# Mutating a minibinder against the small subunit of exodeoxyribonuclease 7

The target was the small subunit of exodeoxyribonuclease 7 from Selenomonadales, part of a bacterial enzyme that degrades single-stranded DNA. The site ran along its helices, where hydrophobic side chains lay among polar and charged ones.

Target sequence: MNKKSMNKMSFEEAIKKLEEIVKHLERGELTLDESLTQFSEGIALSQHCLARLENAEQQIDKMLREEEGTIIEKPLQLQEDAKC

Starting design, a 93-residue minibinder: SASRRRIIKPLRRHLAFILLRLINSALKIIKKFKGKKGAKSEDIEYFQREAHEVKARVLGADEDDDEEEEAAEAAREAAEAMFEAILEIEEDQ

Structure prediction before any mutation:
Amino acid sequence: MNKKSMNKMSFEEAIKKLEEIVKHLERGELTLDESLTQFSEGIALSQHCLARLENAEQQIDKMLREEEGTIIEKPLQLQEDAKC
Amino acid sequence: SASRRRIIKPLRRHLAFILLRLINSALKIIKKFKGKKGAKSEDIEYFQREAHEVKARVLGADEDDDEEEEAAEAAREAAEAMFEAILEIEEDQ
């Protein structure tokens, strides 16, 4: 799947390597075996990048939810079609 | 915290664009080698399966497997829509 160096790779380095792999695959000059190898590495990098991005989003969402949740729940219930 | 969101949004979009290119390259490899000598069906199925999984994570839906060109454009538009929909939840008026 991946190498231990991937865990230490920065998000930007991982994206750069992923882009290089994609460019290599796009040239269409690889054999099937070479394509399998490059593509597998691309998949591992993509999972790494997605995980880092999801983690960052969760941290931001957690902070925003604490502030926005207070605002949203603080107002009574603005509700409205109250007439129903 | 708003500044961090501004930094993540372009990175997410960039990553999605690269992943769509990776998916498109897998489709081209499948098209190039499927049915040819030396290409085992297992290898072709590997490309199909992995590309499908990445597409699902990037697009949030596995809808179609249209042709090469239109699929690539649709995937690009879908990825952009997906990223904006995710961010839109928190800032709409």
């Amino acid at each position: 799947m991946n190498k231990k160096s991937m865990n230490k790779m920065s998000f930007e380095e991982a994206i750069k390597k992923l882009e290089e792999i994609v460019k290599h695959l796009e040239r269409g000059e690889l054999t099937l075996d070479e394509s399998l190898t490059q593509f597998s590495e691309g998949i591992a990098l993509s999972q790494h990048c997605l995980a880092r991005l999801e983690n960052a989003e969760q941290q931001i969402d957690k902070m925003l939810r604490e502030e926005e949740g207070t605002i949203i729940e603080k107002p009574l219930q603005l509700q409205e079609d109250a007439k129903c | 915290s708003a500044s961090r969101r501004r930094i993540i949004k372009p990175l997410r979009r960039h990553l999605a664009f690269i992943l769509l290119r990776l998916i498109n390259s897998a489709l081209k490899i499948i098209k190039k080698f499927k049915g040819k000598k030396g290409a085992k069906s297992e290898d072709i199925e590997y490309f199909q399966r992995e590309a499908h999984e990445v597409k699902a994570r990037v697009l949030g839906a596995d809808e179609d497997d249209d042709e090469e060109e239109e699929a690539a454009e649709a995937a690009r538009e879908a990825a952009e829509a997906m990223f904006e929909a995710i961010l839109e939840i928190e800032e709409d008026q």

All structures and binding effects here were computed, not measured. Each round mutated the working design, meaning the best binder so far.

## Round 1: Positions 4 and 12

The binder's first helix changed from R to Y at position 4, which touched target I60, and R to E at position 12, which met target L53 and formed a salt bridge with E57. Together they had no appreciable effect on predicted binding. Both nonpolar contacts survived, but E12 put a like charge beside target E57, suggesting the bridge was dispensable here.

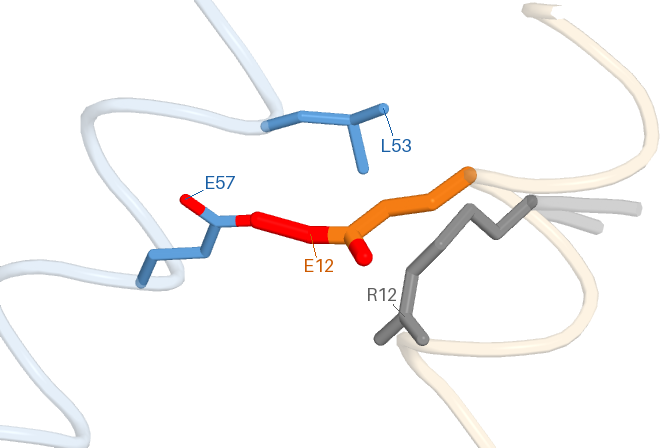
R to E at position 12 near target L53 and E57, with the old side chain gray, the new one orange and target residues blue. Each close-up shows one of several predicted models, with close polar atoms joined by dashes; the text follows the consensus of the predictions, so the two can differ.

## Round 2: Position 43

In helix 2, D to Q at position 43 altered a residue resting against target L36. Were the binder to adopt it, the expected result would be weaker binding. Q43 still reached L36, so the cost may have arisen elsewhere, including a lost salt bridge between binder R57 and target E54.

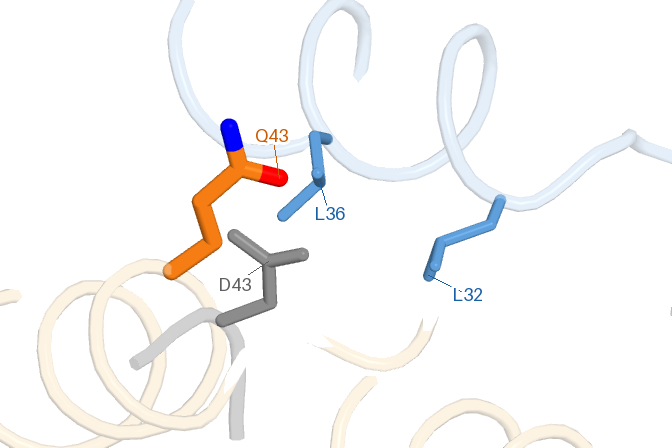
D to Q at position 43, with target L32 and L36.

## Round 3: Position 90

In helix 3, E to I at position 90 replaced a residue with no stable target contact. It likely made the binder much tighter, according to the prediction, and gave a new working design. The pose shifted, setting I90 against target L32 and L36 and binder R76 against target Q47. Trading a charge for a branched hydrocarbon probably let helix 3 settle onto those leucines.

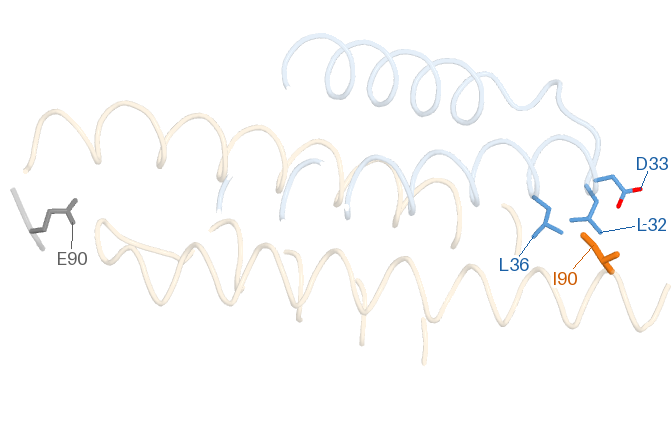
E to I at position 90, the old binder overlaid on the new pose, with target L32, D33 and L36.

## Round 4: Positions 7 and 22

Helix 1 took I to F at position 7, which lacked a lasting contact, and L to E at position 22, which touched target V22 and F39. In modelled binding, this was a large step backward. F7 found no partner, while E22 lost V22 and lay against target F39 and G42. A charge in that nonpolar patch was the likelier culprit, though neither mutation was tested alone.

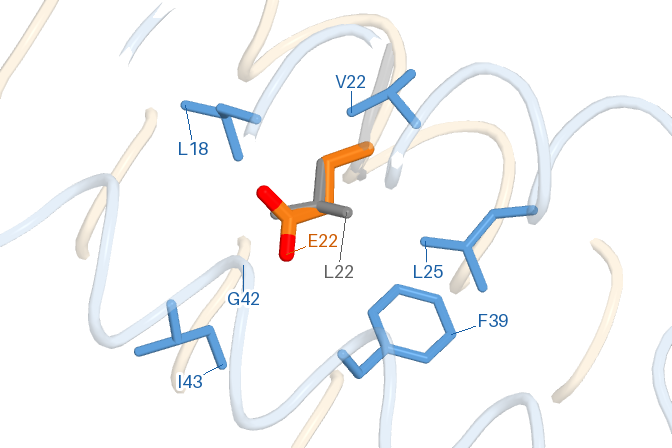
L to E at position 22, with target residues including V22, F39 and G42.

## Round 5: Positions 21 and 83

Next came R to H at position 21, which touched target V22 and paired with E26, and F to L at position 83, which covered target L36, F39, S40 and I43. Predicted affinity fell sharply. H21 exchanged the salt bridge for a hydrogen bond, and the smaller L83 no longer reached L36. Either change could have contributed.

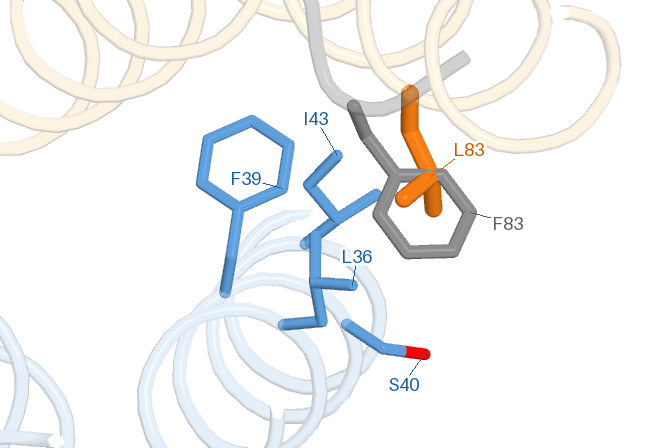
F to L at position 83, with target L36, F39, S40 and I43.

## Round 6: Position 47

F to L at position 47 changed a helix 2 residue that no longer held a steady target contact. It was worth a look because it severely impaired predicted binding. L47 reached target L36 and F39, but the pose moved and binder R76 left target Q47. The ring may have supported the arrangement of the binder's helices.

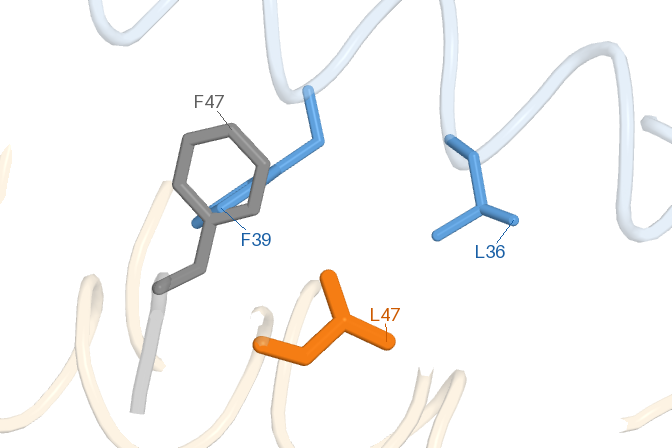
F to L at position 47, the old binder overlaid on the new pose, with target L36 and F39.

## Round 7: Positions 83 and 90

Helix 3 took F to M at position 83 and I to E at position 90, which between them had covered target L32, L36, F39, S40 and I43. The pair greatly weakened predicted binding. The pose shifted and neither replacement held a contact, consistent with helix 3 losing its hydrophobic grip.

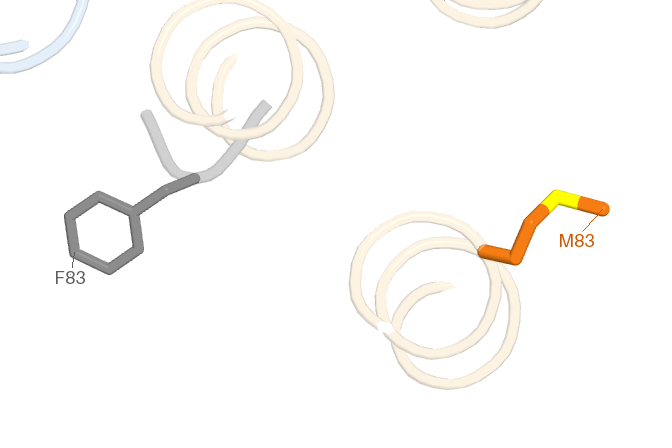
F to M at position 83, the old binder overlaid on the new pose, with no target residue close enough to draw.

## Round 8: Positions 11 and 12

L to K at position 11, which touched target F11 and L53, accompanied R to K at position 12, which met target L53 and E57. With both, the binder would be expected to lose much of its affinity. K11 left L53 and formed a salt bridge with target E12, while K12 kept its partners. The pose shifted too, but the local contacts did not explain so large a drop.

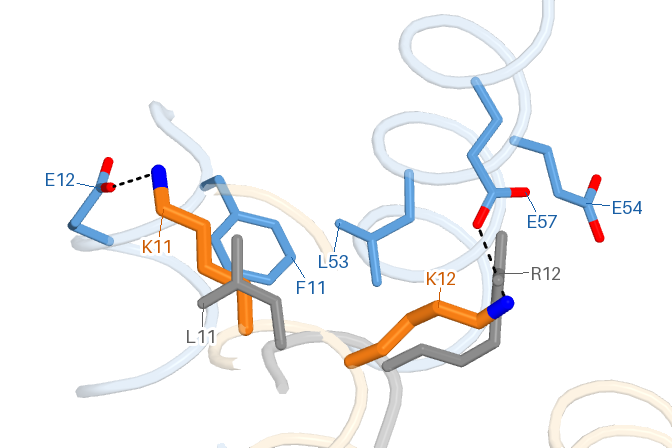
L to K at position 11 and R to K at position 12, with target F11, E12, L53, E54 and E57.

## Round 9: Positions 8 and 93

This round combined I to H at position 8, which lay against target A56, E57 and I60, with Q to I at position 93, the unengaged final residue. The binder likely became far looser in the model. No reliable pose emerged, so blaming the polar ring at position 8 would be only a guess.

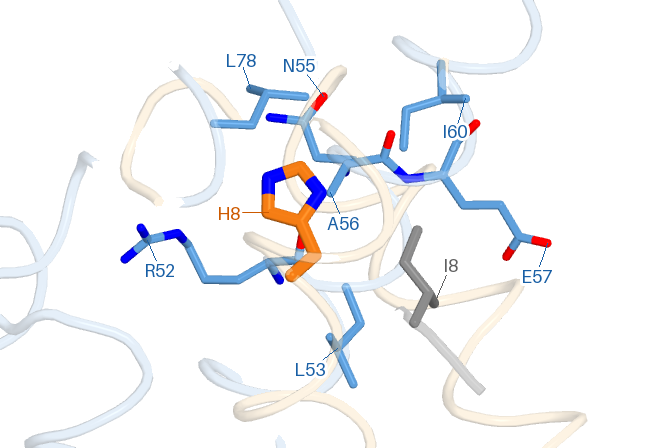
I to H at position 8, the variant overlaid on the earlier pose, with target residues including A56, E57 and I60.

## Round 10: Position 89

I to S at position 89 altered a helix 3 residue without a persistent target contact. For predicted binding, it was a step backward. S89 had no partner either, yet the pose moved and binder L11 lost target L53. The isoleucine may have helped brace the binder's fold.

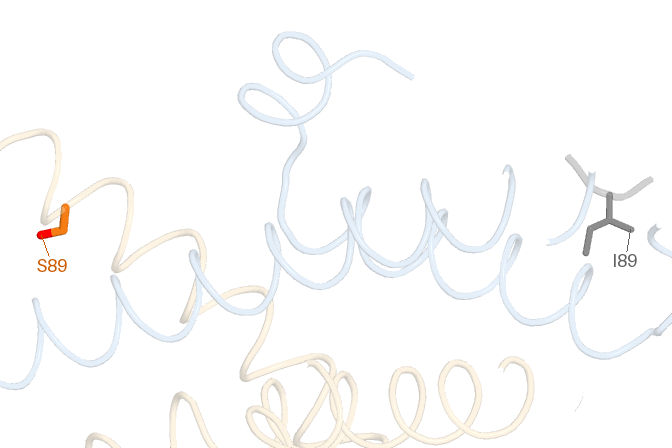
I to S at position 89, the old binder overlaid on the new pose, with no target residue in drawing range.

## Round 11: Position 15

L to A at position 15 shortened a helix 1 side chain nestled among target I15, C49 and L50. Predicted affinity dropped steeply. Alanine only grazed I15 and L50, probably leaving a hydrophobic hollow unfilled.

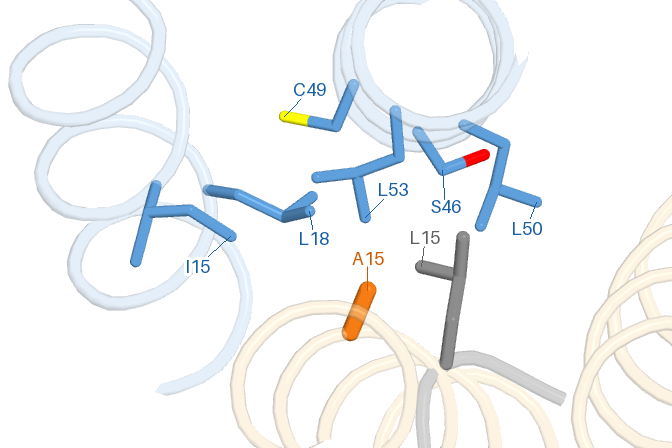
L to A at position 15, with target residues including I15, C49 and L50.

## Round 12: Positions 11 and 32

L to K at position 11, beside target F11 and L53, returned with K to L at position 32, which had no regular partner. The pair deserved a look because it improved predicted binding, and it became the working design. This time K11 kept both contacts while bridging to target E12, and binder L32 stayed unengaged. Lysine's long stem and charged tip plausibly suited this spot, but given round 8, it could not take the credit alone.

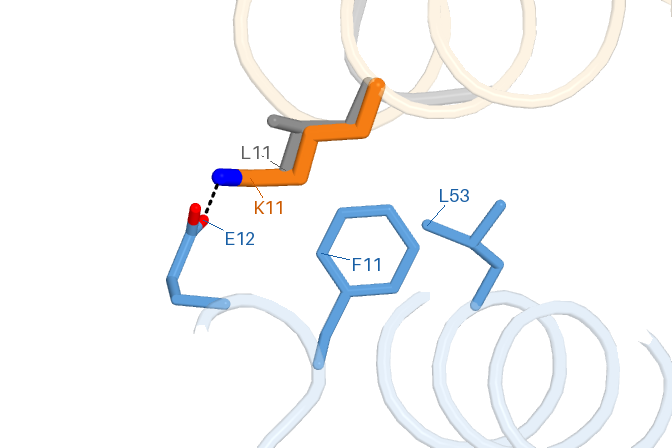
L to K at position 11, with target F11, E12 and L53.

## Round 13: Positions 21 and 90

R to A at position 21, which touched target V22 and bridged to E19 and E26, came with I to M at position 90, against target L32 and L36. They weakened modelled binding. M90 retained both leucines, whereas A21 kept only V22, making the lost salt bridges a plausible but unproven cause.

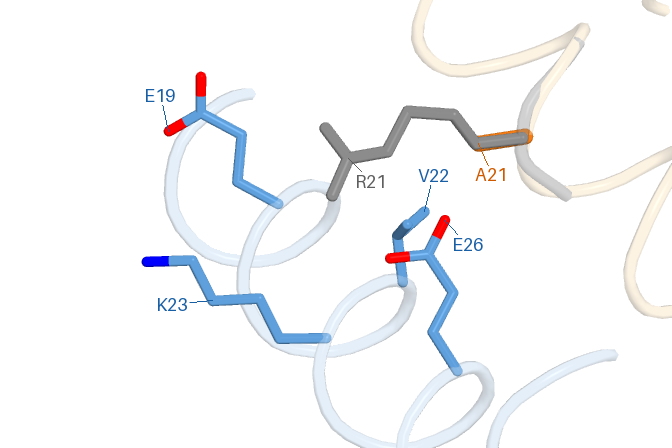
R to A at position 21, with target E19, V22, K23 and E26.

## Round 14: Position 57

R to I at position 57 changed a helix 2 residue that by now had no consistent target contact. Adopting it would bring a large predicted loss of binding. I57 made no contact either, and the scattered changes elsewhere offered no clear explanation.

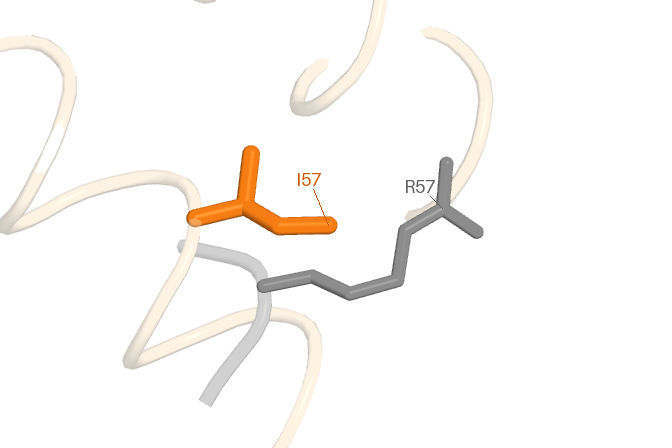
R to I at position 57, with no target residue near enough to show.

## Round 15: Positions 16 and 19

Helix 1 took A to L at position 16, which lacked a target partner, and L to M at position 19, which touched target S46. The modelled binder was likely neither tighter nor looser. L16 stayed unengaged and M19 also reached target L50, suggesting room for either hydrophobic side chain at position 19.

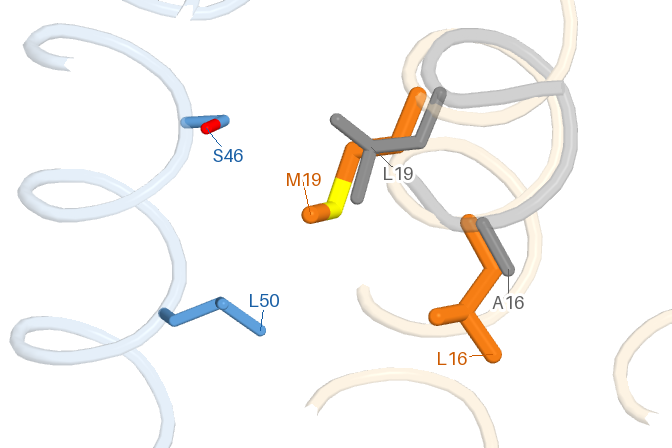
L to M at position 19 and A to L at position 16, with target S46 and L50.

## Round 16: Positions 12 and 83

R to K at position 12, beside target L53 and E57, joined F to Y at position 83, over target L36, F39, S40 and I43. In predicted binding, this was neither a gain nor a loss. All those contacts persisted, presumably because the positive charge and aromatic ring were preserved.

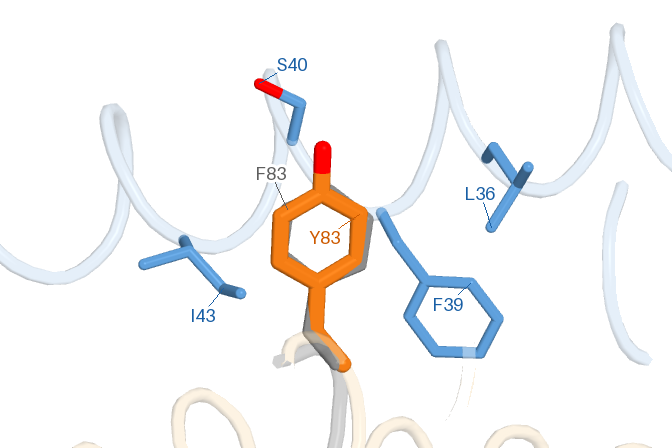
F to Y at position 83, with target L36, F39, S40 and I43.

## Round 17: Position 18

I to T at position 18 changed a residue touching target I15, L18, E19 and V22. Predicted affinity stayed about the same. T18 kept only L18 and E19, though a new hydrogen bond from binder H14 to target E19 may have compensated.

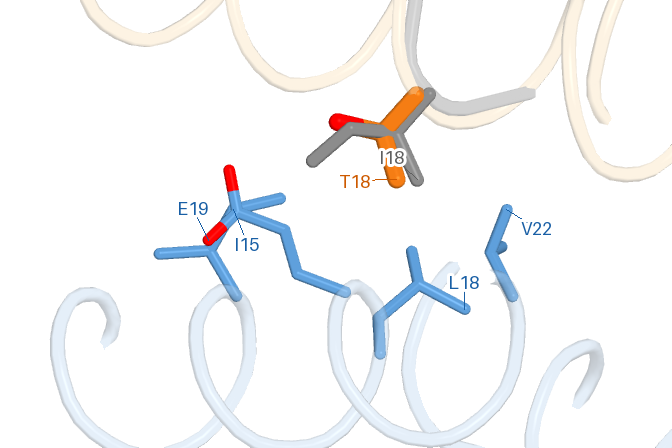
I to T at position 18, with target I15, L18, E19 and V22.

## Round 18: Position 33

F to Q at position 33 replaced a helix 1 ring that only brushed target L32. It merited attention because it badly impaired predicted binding. Q33 brushed the same leucine, while binder I29 lost target F39, hinting that the ring helped position its neighbors.

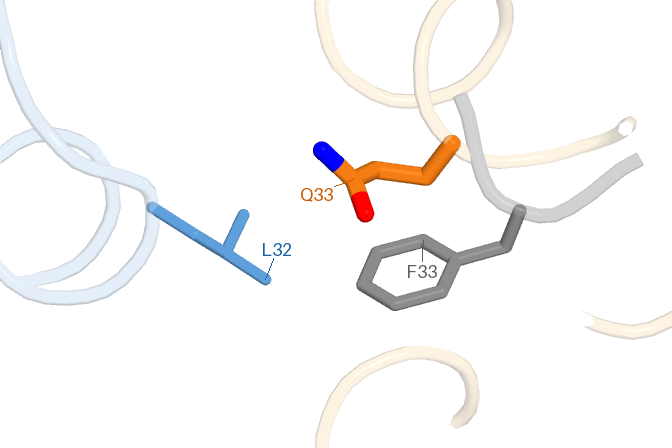
F to Q at position 33, with target L32.

## Round 19: Positions 11 and 29

K to E at position 11, which met target F11, E12 and L53, came with I to V at position 29, against target F39. The pair greatly weakened predicted binding. V29 kept F39, but E11 lost L53 and the salt bridge. Reversing the charge near the target's acidic E12 was the likelier cause, though it was not isolated.

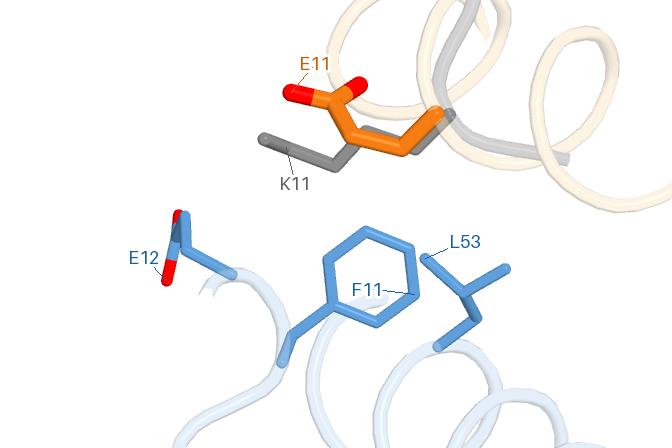
K to E at position 11, with target F11, E12 and L53.

## What this target wants

The best design came from round 12, carrying E to I at position 90, L to K at position 11 and K to L at position 32. It had a confidently modelled interface and was predicted to bind far better than the start.

Final sequence: SASRRRIIKPKRRHLAFILLRLINSALKIIKLFKGKKGAKSEDIEYFQREAHEVKARVLGADEDDDEEEEAAEAAREAAEAMFEAILEIIEDQ

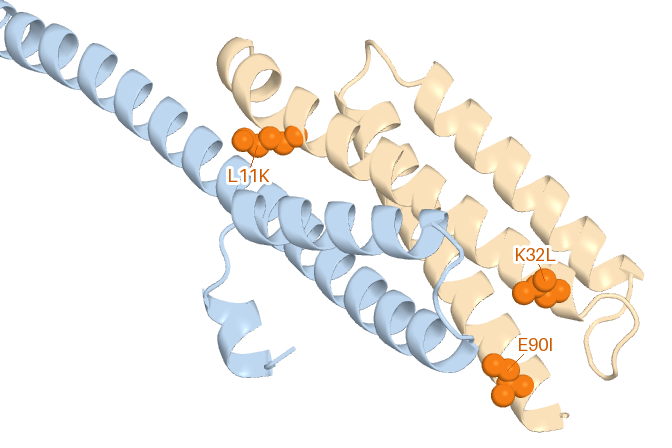
The final complex, with the target pale blue, the binder pale orange and side chains differing from the start as orange spheres.

The predictions favored hydrophobic coverage from helices 1 and 3. The clearest cases were binder I90 against target L32 and L36, and L15 reaching target C49 and L50. Mutations tested in pairs also pointed toward an aromatic ring at binder position 83 and nonpolar side chains at 22 and, less certainly, 8. Binder K11 and R21 suited the target's acidic E12, E19 and E26, while positions 12, 18 and 19 tolerated some change.

The predictions argued against shrinking position 15 or placing glutamate at 90, and probably at 11 or 22. They also favored keeping binder F33, F47, R57 and I89, whose replacement was costly even though they had little or no direct contact with the target.